# Mutational analysis of a minibinder against a glutamate ligase domain

The target is a glutamate ligase domain-containing protein from Latilactobacillus sakei.

Target sequence: MVDEAVLQRALGQVRLPGRFERLATEPLVVIDGAHNPDGIQQFVRSVQERYSDYDLTIVTGFLKDKAVAECLQLLTQLPANFILTTPINPDDRQLPVAELGALYTQITGQTAPEYPAIEAALKAANQSVRGPKPQVILVVGSFYLLKTVRQHFLN

Starting binder sequence: SLEEEYMGLVDDFVDGAAEVLRPFVRSELNALLEALKGTSSEPDVAELFSQAMERIMNYAIKQEADLFQTSDLQESFIRRLQERVARRLQ

Backbone model:
């Protein structure tokens, strides 16, 4: 077995996929697979702790069988630019982006850009106007987003 | 031994995983243990764990398994192993 002191330090550096995972640095991209109210609440806390001084862009999309309204209520507590999309899913379980947009407007009184294709949503997030603060793109709402985002940044 | 504790945590991960994932998870974590025997640097050890976790998640995605359950098991495996190693170093 490897030296235990080395192992202890290494375990603190392990990257867990989809767990507040930094995937890119220019732009800074963080992905999280949170999709239910408890997971989203923890995601919101992590963003507040780590990126409170950042301009936030949140790319989000959900499967239709999730508690989407409650998740959006929690997510929209963050002062962020929202971009709405759909997770790619072969079983057609994704919440259509127009329905997500209707929920967003019902909750916030505002509209957010809608991109059914996540590649377009990521391009829009990357082109967002920047102020003097550092920027972070946060992708959250389904692990089905994880596959496409990883392919986009790790290729 | 730490190896016995590692294998106990592997059993817990496998038992918690979706049935379709179990042989893959066990195979990956067994291979990880073997790779650790030839590895001495902290960055290389961290990379071995990170790559094993990535392969497990990619397989879970391919199998359309519960990805949050899989993620919870990955976090628990790493955290509990950290705790066991920390106790042994006291």
């Amino acid at each position: 077995m490897v030296d235990e002191a080395v192992l202890q330090r290494a375990l603190g550096q392990v990257r867990l996929p989809g767990r507040f995972e930094r995937l890119a640095t220019e732009p800074l991209v963080v992905i999280d697979g949170a999709h239910n109210p408890d997971g989203i609440q923890q995601f919101v806390r992590s963003v507040q702790e780590r990126y409170s001084d950042y301009d936030l862009t949140i790319v989000t999309g959900f499967l239709k069988d999730k508690a989407v309204a409650e998740c959006l209520q929690l997510l929209t507590q963050l002062p962020a630019n929202f971009i709405l999309t759909t997770p790619i899913n072969p079983d057609d379980r994704q919440l259509p982006v127009a329905e997500l947009g209707a929920l967003y407007t019902q909750i916030t009184g505002q509209t957010a850009p809608e991109y059914p294709a996540i590649e377009a949503a990521l391009k829009a997030a990357n082109q967002s106007v920047r102020g003097p603060k550092p920027q972070v793109i946060l992708v959250v709402g389904s692990f089905y987003l994880l596959k496409t985002v990883r392919q986009h940044f790790l290729n | 031994s730490l190896e016995e504790e590692y294998m106990g945590l592997v059993d817990d991960f496998v038992d918690g995983a979706a049935e379709v994932l179990r042989p893959f998870v066990r195979s990956e974590l067994n291979a990880l243990l073997e790779a650790l025997k030839g590895t001495s640097s902290e960055p290389d050890v961290a990379e071995l764990f990170s790559q094993a976790m990535e392969r497990i998640m990619n397989y879970a995605i391919k199998q359309e398994a519960d990805l949050f359950q899989t993620s919870d098991l990955q976090e628990s495996f790493i955290r509990r192993l950290q705790e066991r190693v920390a106790r042994r170093l006291q």

Every structure here is computed, and every binding outcome is inferred from those models rather than measured.

## Helix 4, helix 3 and the loop between them

The first variant, R88F, brings a large predicted loss in complex formation. In the starting design, R88 on binder helix 4 lies against target E4 and forms a salt bridge with it. With phenylalanine there, the binder cannot be placed reliably on the target. An aromatic ring cannot pair with a carboxylate, which may explain the loss. The starting design remains the current lead.

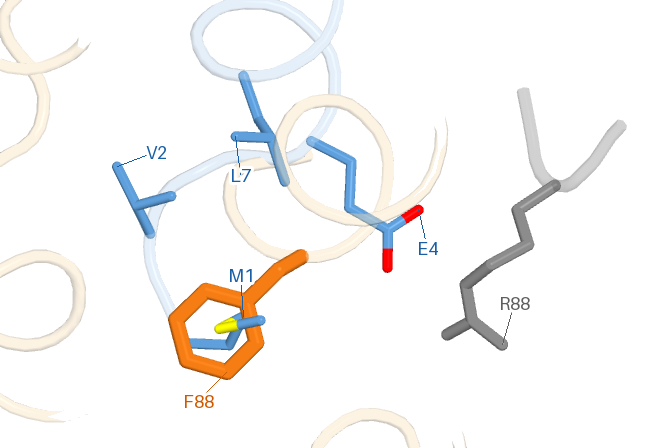
R88F laid onto the earlier pose near target M1, V2, E4 and L7, with the old side chain gray, the new one orange and target residues blue. Throughout, dashed lines are the polar contacts of just the one model drawn; only those that persist from model to model count as bonds in the text.

I would call S27G, V45K, E54Q and L67P together a large setback for predicted binding. On binder helix 3, Q54 trades a salt bridge with target R150 for packing against P17, while K45 leaves target A10 and only grazes M1. The binder shifts, and its E42 loses its packing against target R9 and A10. Binder position 27 has no stable contact either way. P67 still meets target F143, but proline lacks an amide hydrogen and could disturb helix 4. No single mutation can be blamed, and the set is dropped.

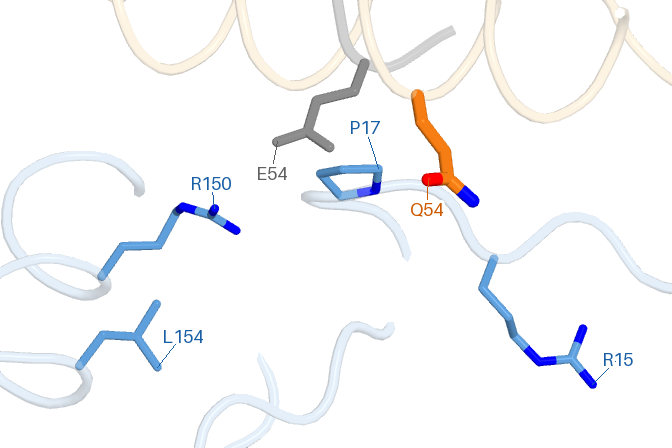
E54Q with target R15, P17, R150 and L154.

It would seem that L2G, E42Q, F49I and E54Q leave predicted affinity far lower. In the current lead, binder L2 rests on target M1 and E4, and binder F49 on target L7, L11 and V14. Binder E42 and E54 pair with target R9 and R150, respectively. The variant yields no dependable complex and is discarded. Shrinking two hydrophobic side chains while neutralizing two acids probably removes too much at once.

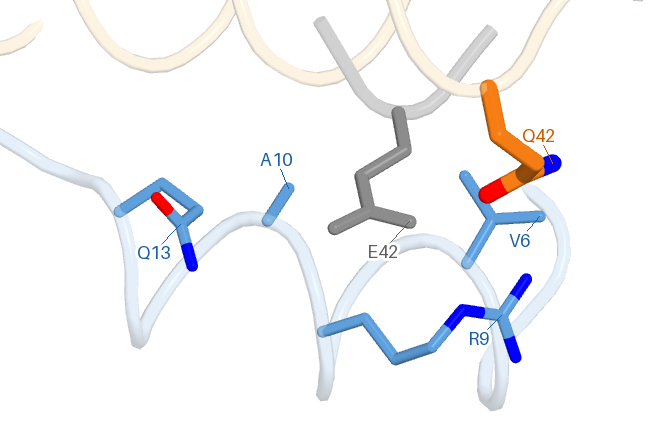
E42Q laid onto the earlier pose, with target V6, R9, A10 and Q13.

Following E64F, predicted affinity decreases sharply relative to the current lead. Binder E64 sits in the loop between helices 3 and 4 and has no persistent target contact, yet the variant has no reliable placement. The contacts do not explain this, although a hydrophobic ring may suit the loop poorly. Glutamate is retained.

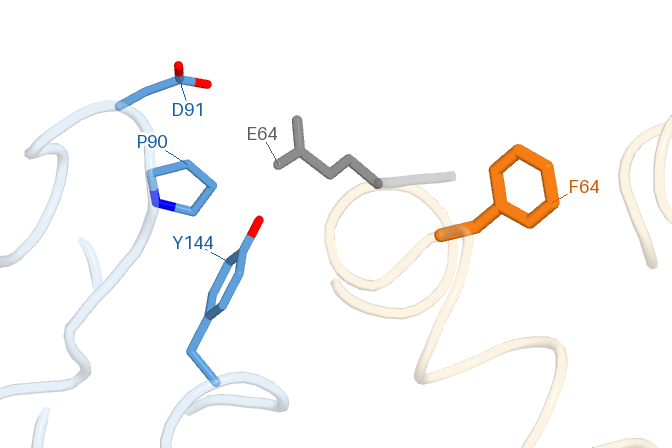
E64F with target P90, D91 and Y144.

A46R makes essentially no difference to modelled complex formation. Both alanine and arginine at this helix 3 position lie against target A10 and Q13. Arginine adds no new partner and brings a positive charge near target R15, apparently at little net cost. The current lead keeps alanine.

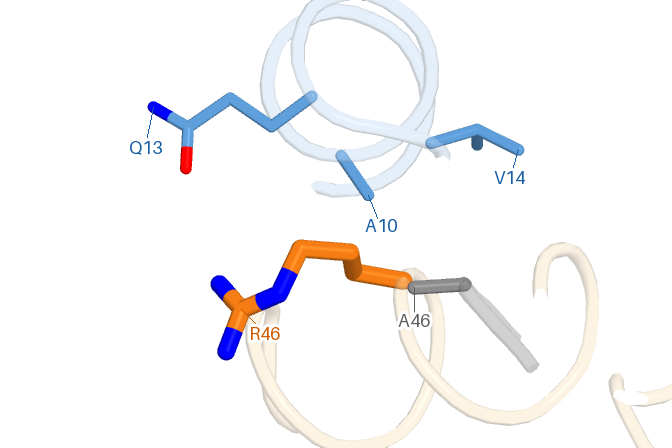
A46R with target A10, Q13 and V14.

## The surface around target H35, F143 and K147

I would judge Y6F, V45K, E54Q and F68E a winning combination for predicted binding. On helix 4, binder E68 preserves the packing of F68 against target H35 and F143 and adds a salt bridge to target K66. Binder K45 meets target V6 instead of A10, and Q54 exchanges the bridge to target R150 for contact with P17. Binder position 6 still has no stable partner, while Q82 gains a hydrogen bond to the backbone of target L11. The new charge pair is a plausible contributor, though this variant does not isolate it. All four mutations enter the current lead.

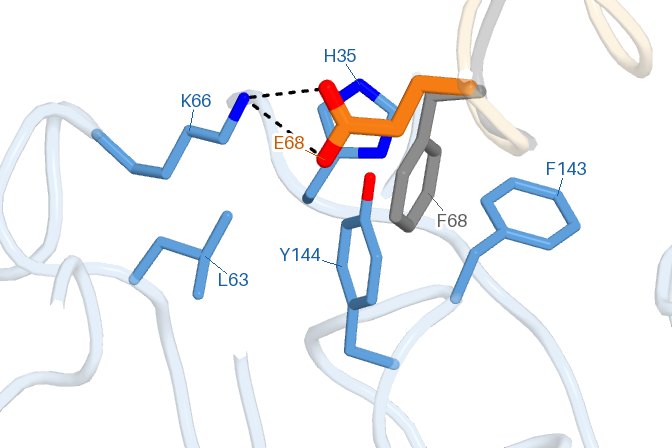
F68E, with the old binder laid onto the new pose, beside target H35, L63, K66, F143 and Y144.

I61E appears to leave predicted affinity higher. Isoleucine on binder helix 3 packs against target K147, whereas glutamate only brushes it, and binder D72 gains a hydrogen bond to target H35. Since direct contact diminishes, the benefit may be electrostatic, with an acid complementing the basic patch of target K147 and R150. I61E is carried forward.

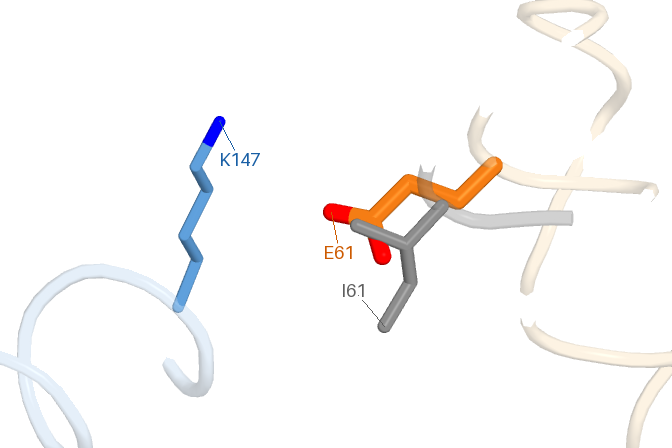
I61E with target K147.

Predicted affinity is maintained after Q51D, with the current lead as reference. Neither side chain at this helix 3 position engages the target consistently, so the added charge presumably has nothing to pair with. The mutation is not adopted.

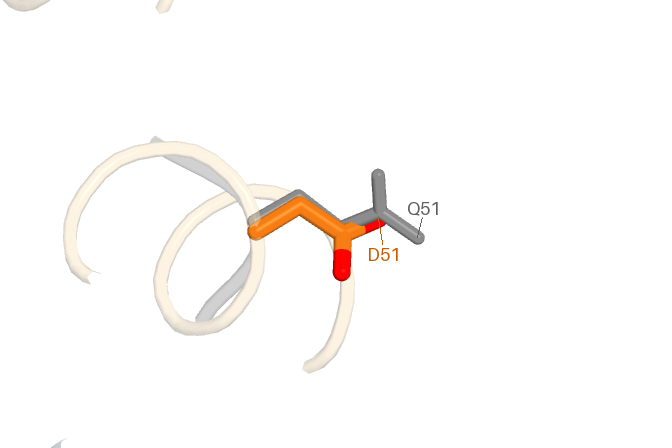
Q51D, with no target residue close enough to be drawn.

The reversion E68F causes a large loss in predicted complex formation. In the current lead, binder E68 lies against target H35, S142, F143 and Y144, pairs with target K66, and hydrogen bonds to S142 and the F143 backbone. Phenylalanine holds none of these contacts. The binder also loses the salt bridge from its D66 to target R93, and hydrogen bonds from its L67 backbone to target Y144 and from D72 to target H35. Although phenylalanine packs here in the starting design, this single mutation suggests that the site prefers a side chain that also offers charge and hydrogen bond acceptors. E68 stays.

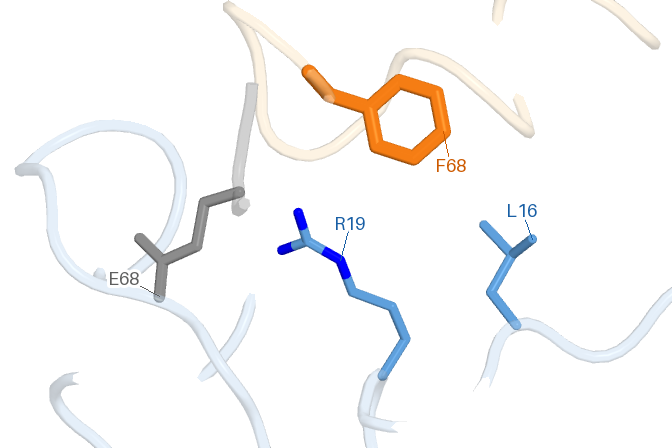
E68F, with the old binder laid onto the new pose, beside target L16 and R19.

I would count L36V, E47D, Q54G and D72Y together as a gain for predicted binding. Binder V36 grazes target L7 where leucine grazes V2, position 47 remains without a stable partner, and G54 keeps only faint contact with target P17. Binder Y72 gives up a salt bridge to target R19 and a hydrogen bond to H35, and merely skims R19.

Elsewhere, binder K37, E42 and E61 gain packing against target V2, Q13 and K147, respectively. Against this, binder D66 loses its bridge to target R93, and E68 its hydrogen bonds to target S142 and F143. This mixed exchange does not clearly explain the improvement or assign it to one mutation. All four pass into the current lead.

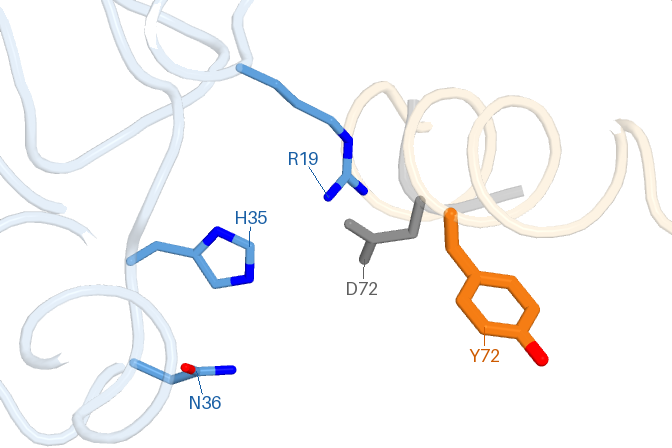
D72Y with target R19, H35 and N36.

It would seem that E61K leaves modelled affinity much lower. In the current lead, binder E61 rests against target K147 and forms a salt bridge with R150. Lysine instead places a positive charge beside that arginine, and several other contacts lapse, including that of binder E64 with target P90. Together with I61E, this suggests a preference set by charge: acidic over hydrophobic, with basic strongly disfavored. E61 is retained.

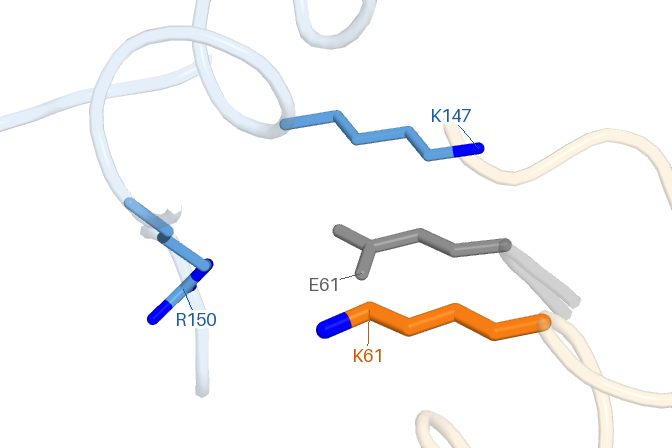
E61K with target K147 and R150.

## The target's N-terminal helix and the Y144 edge

After L2D, E42Q, S50T and E64S, expected affinity falls far below that of the current lead. Beforehand, binder L2 meets target E4, binder E42 pairs with target R9 and hydrogen bonds to Q13, binder S50 bonds to the target R15 backbone, and binder E64 rests on target P90. The variant gives no trustworthy complex and is dropped. Repulsion between binder D2 and target E4, or loss of the bridge to R9, could contribute, but the effects cannot be separated.

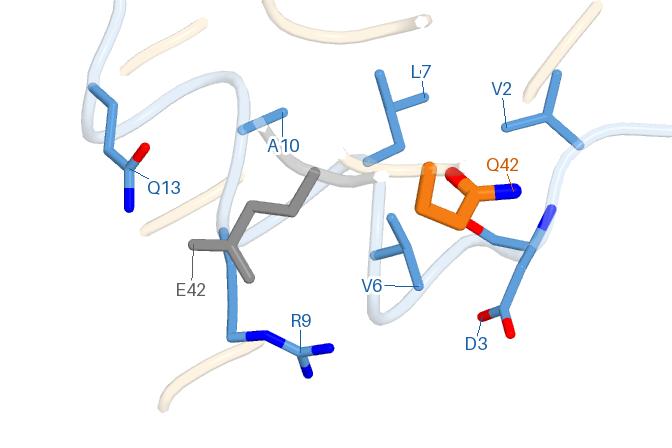
E42Q laid onto the earlier pose, with target residues including V6, R9, A10 and Q13.

F49L has little consequence for predicted complex formation. Leucine on binder helix 3 still covers target L11 and V14 but no longer reaches L7. Binder E42 also loses target Q13, and binder M57 loses target F143. This hydrophobic patch seems to tolerate a smaller nonpolar side chain, but the current lead keeps F49.

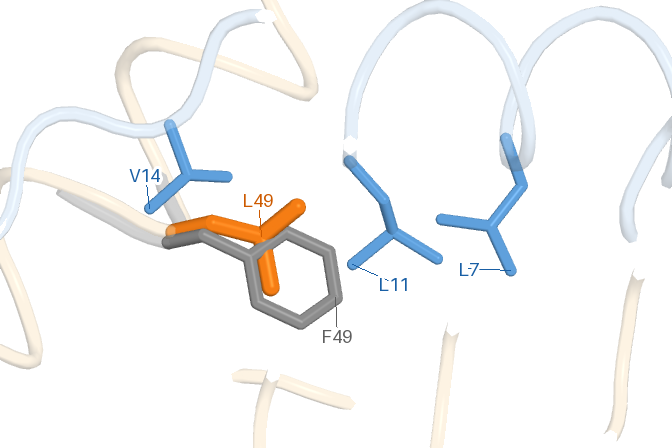
F49L with target L7, L11 and V14.

I would call D66W a heavy loss for predicted binding. Both aspartate and tryptophan at this binder loop position only brush target Y144. However, neighboring binder L67 loses its backbone hydrogen bond to Y144, and binder Q74 loses contact with target P17. The bulky ring may therefore act indirectly, by unsettling the start of helix 4. Aspartate stays.

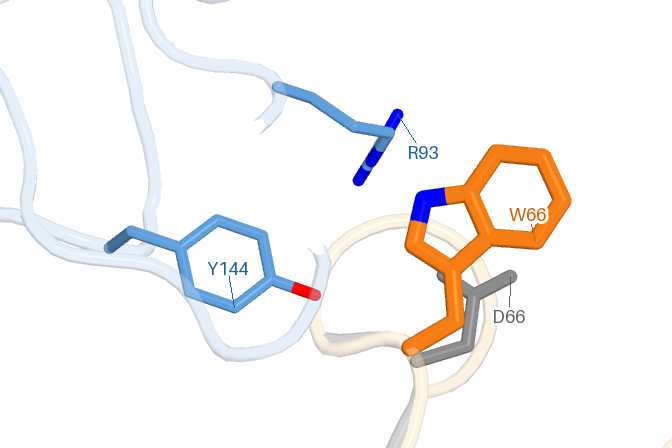
D66W with target R93 and Y144.

N58F, L67I, Y72H and R88N appear to leave predicted affinity lower. Binder I67 still lies against target F143 and Y144 but lacks the backbone hydrogen bond to Y144. Binder N88 keeps contact with target E4, with a hydrogen bond in place of the salt bridge. Binder F58 loses a marginal contact with target R150, and H72, like tyrosine, only skims target R19. The weakened polar interactions at positions 67 and 88 are plausible causes, though neither is isolated. The set is not adopted.

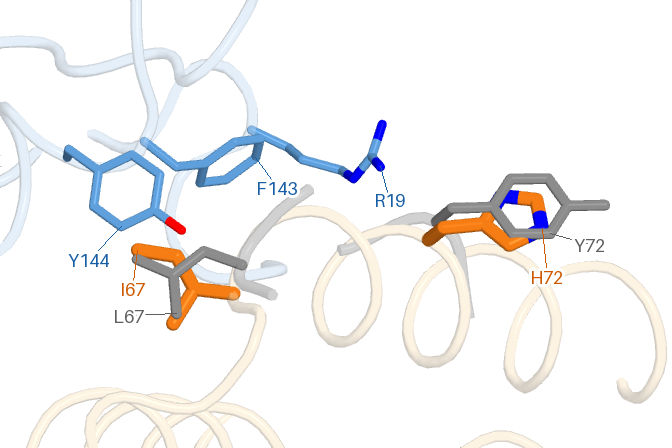
L67I and Y72H with target R19, F143 and Y144.

## The interface as a whole

The best design carries Y6F, L36V, V45K, E47D, E54G, I61E, F68E and D72Y. It is predicted to bind far better than the starting design, and its interface is modelled with confidence.

Final binder sequence: SLEEEFMGLVDDFVDGAAEVLRPFVRSELNALLEAVKGTSSEPDKADLFSQAMGRIMNYAEKQEADLEQTSYLQESFIRRLQERVARRLQ

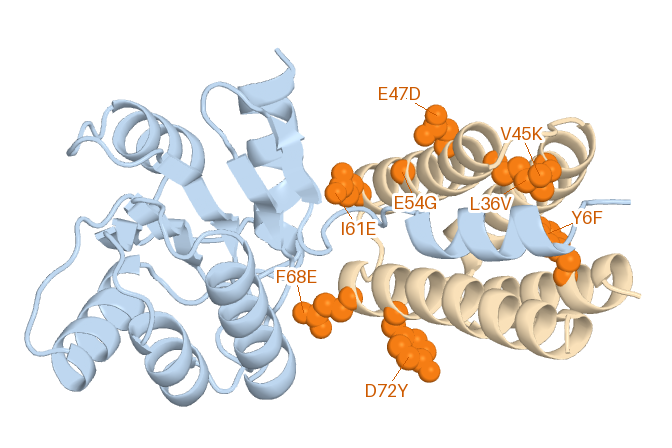
The whole final complex, with the target pale blue, the binder pale orange and side chains that differ from the start as orange spheres.

The predictions favor a hydrophobic face on binder helices 3 and 4. Binder F49, I78, L81 and V85 cover target L7, L11 and V14, while binder M53, M57 and L67 extend the packing across target L16, P17, F143 and Y144. Of these positions only 49 is tested alone, and there leucine serves about as well as phenylalanine.

Around that face, they favor complementary charges. Single mutations support glutamate at binder position 61, facing target K147 and R150, glutamate at 68, facing target K66, and arginine at 88, facing target E4. Binder E42 against target R9 may also matter, although it changes only in combinations. Not every salt bridge is needed, since those from binder positions 54 and 72 disappear in improved variants.

The predictions disfavor a positive charge at binder position 61, phenylalanine at 68 or 88, and large aromatic residues at loop positions 64 and 66, however little direct contact those loop residues seem to make. They favor keeping that loop polar and preserving the adjacent hydrogen bond from the binder L67 backbone to target Y144.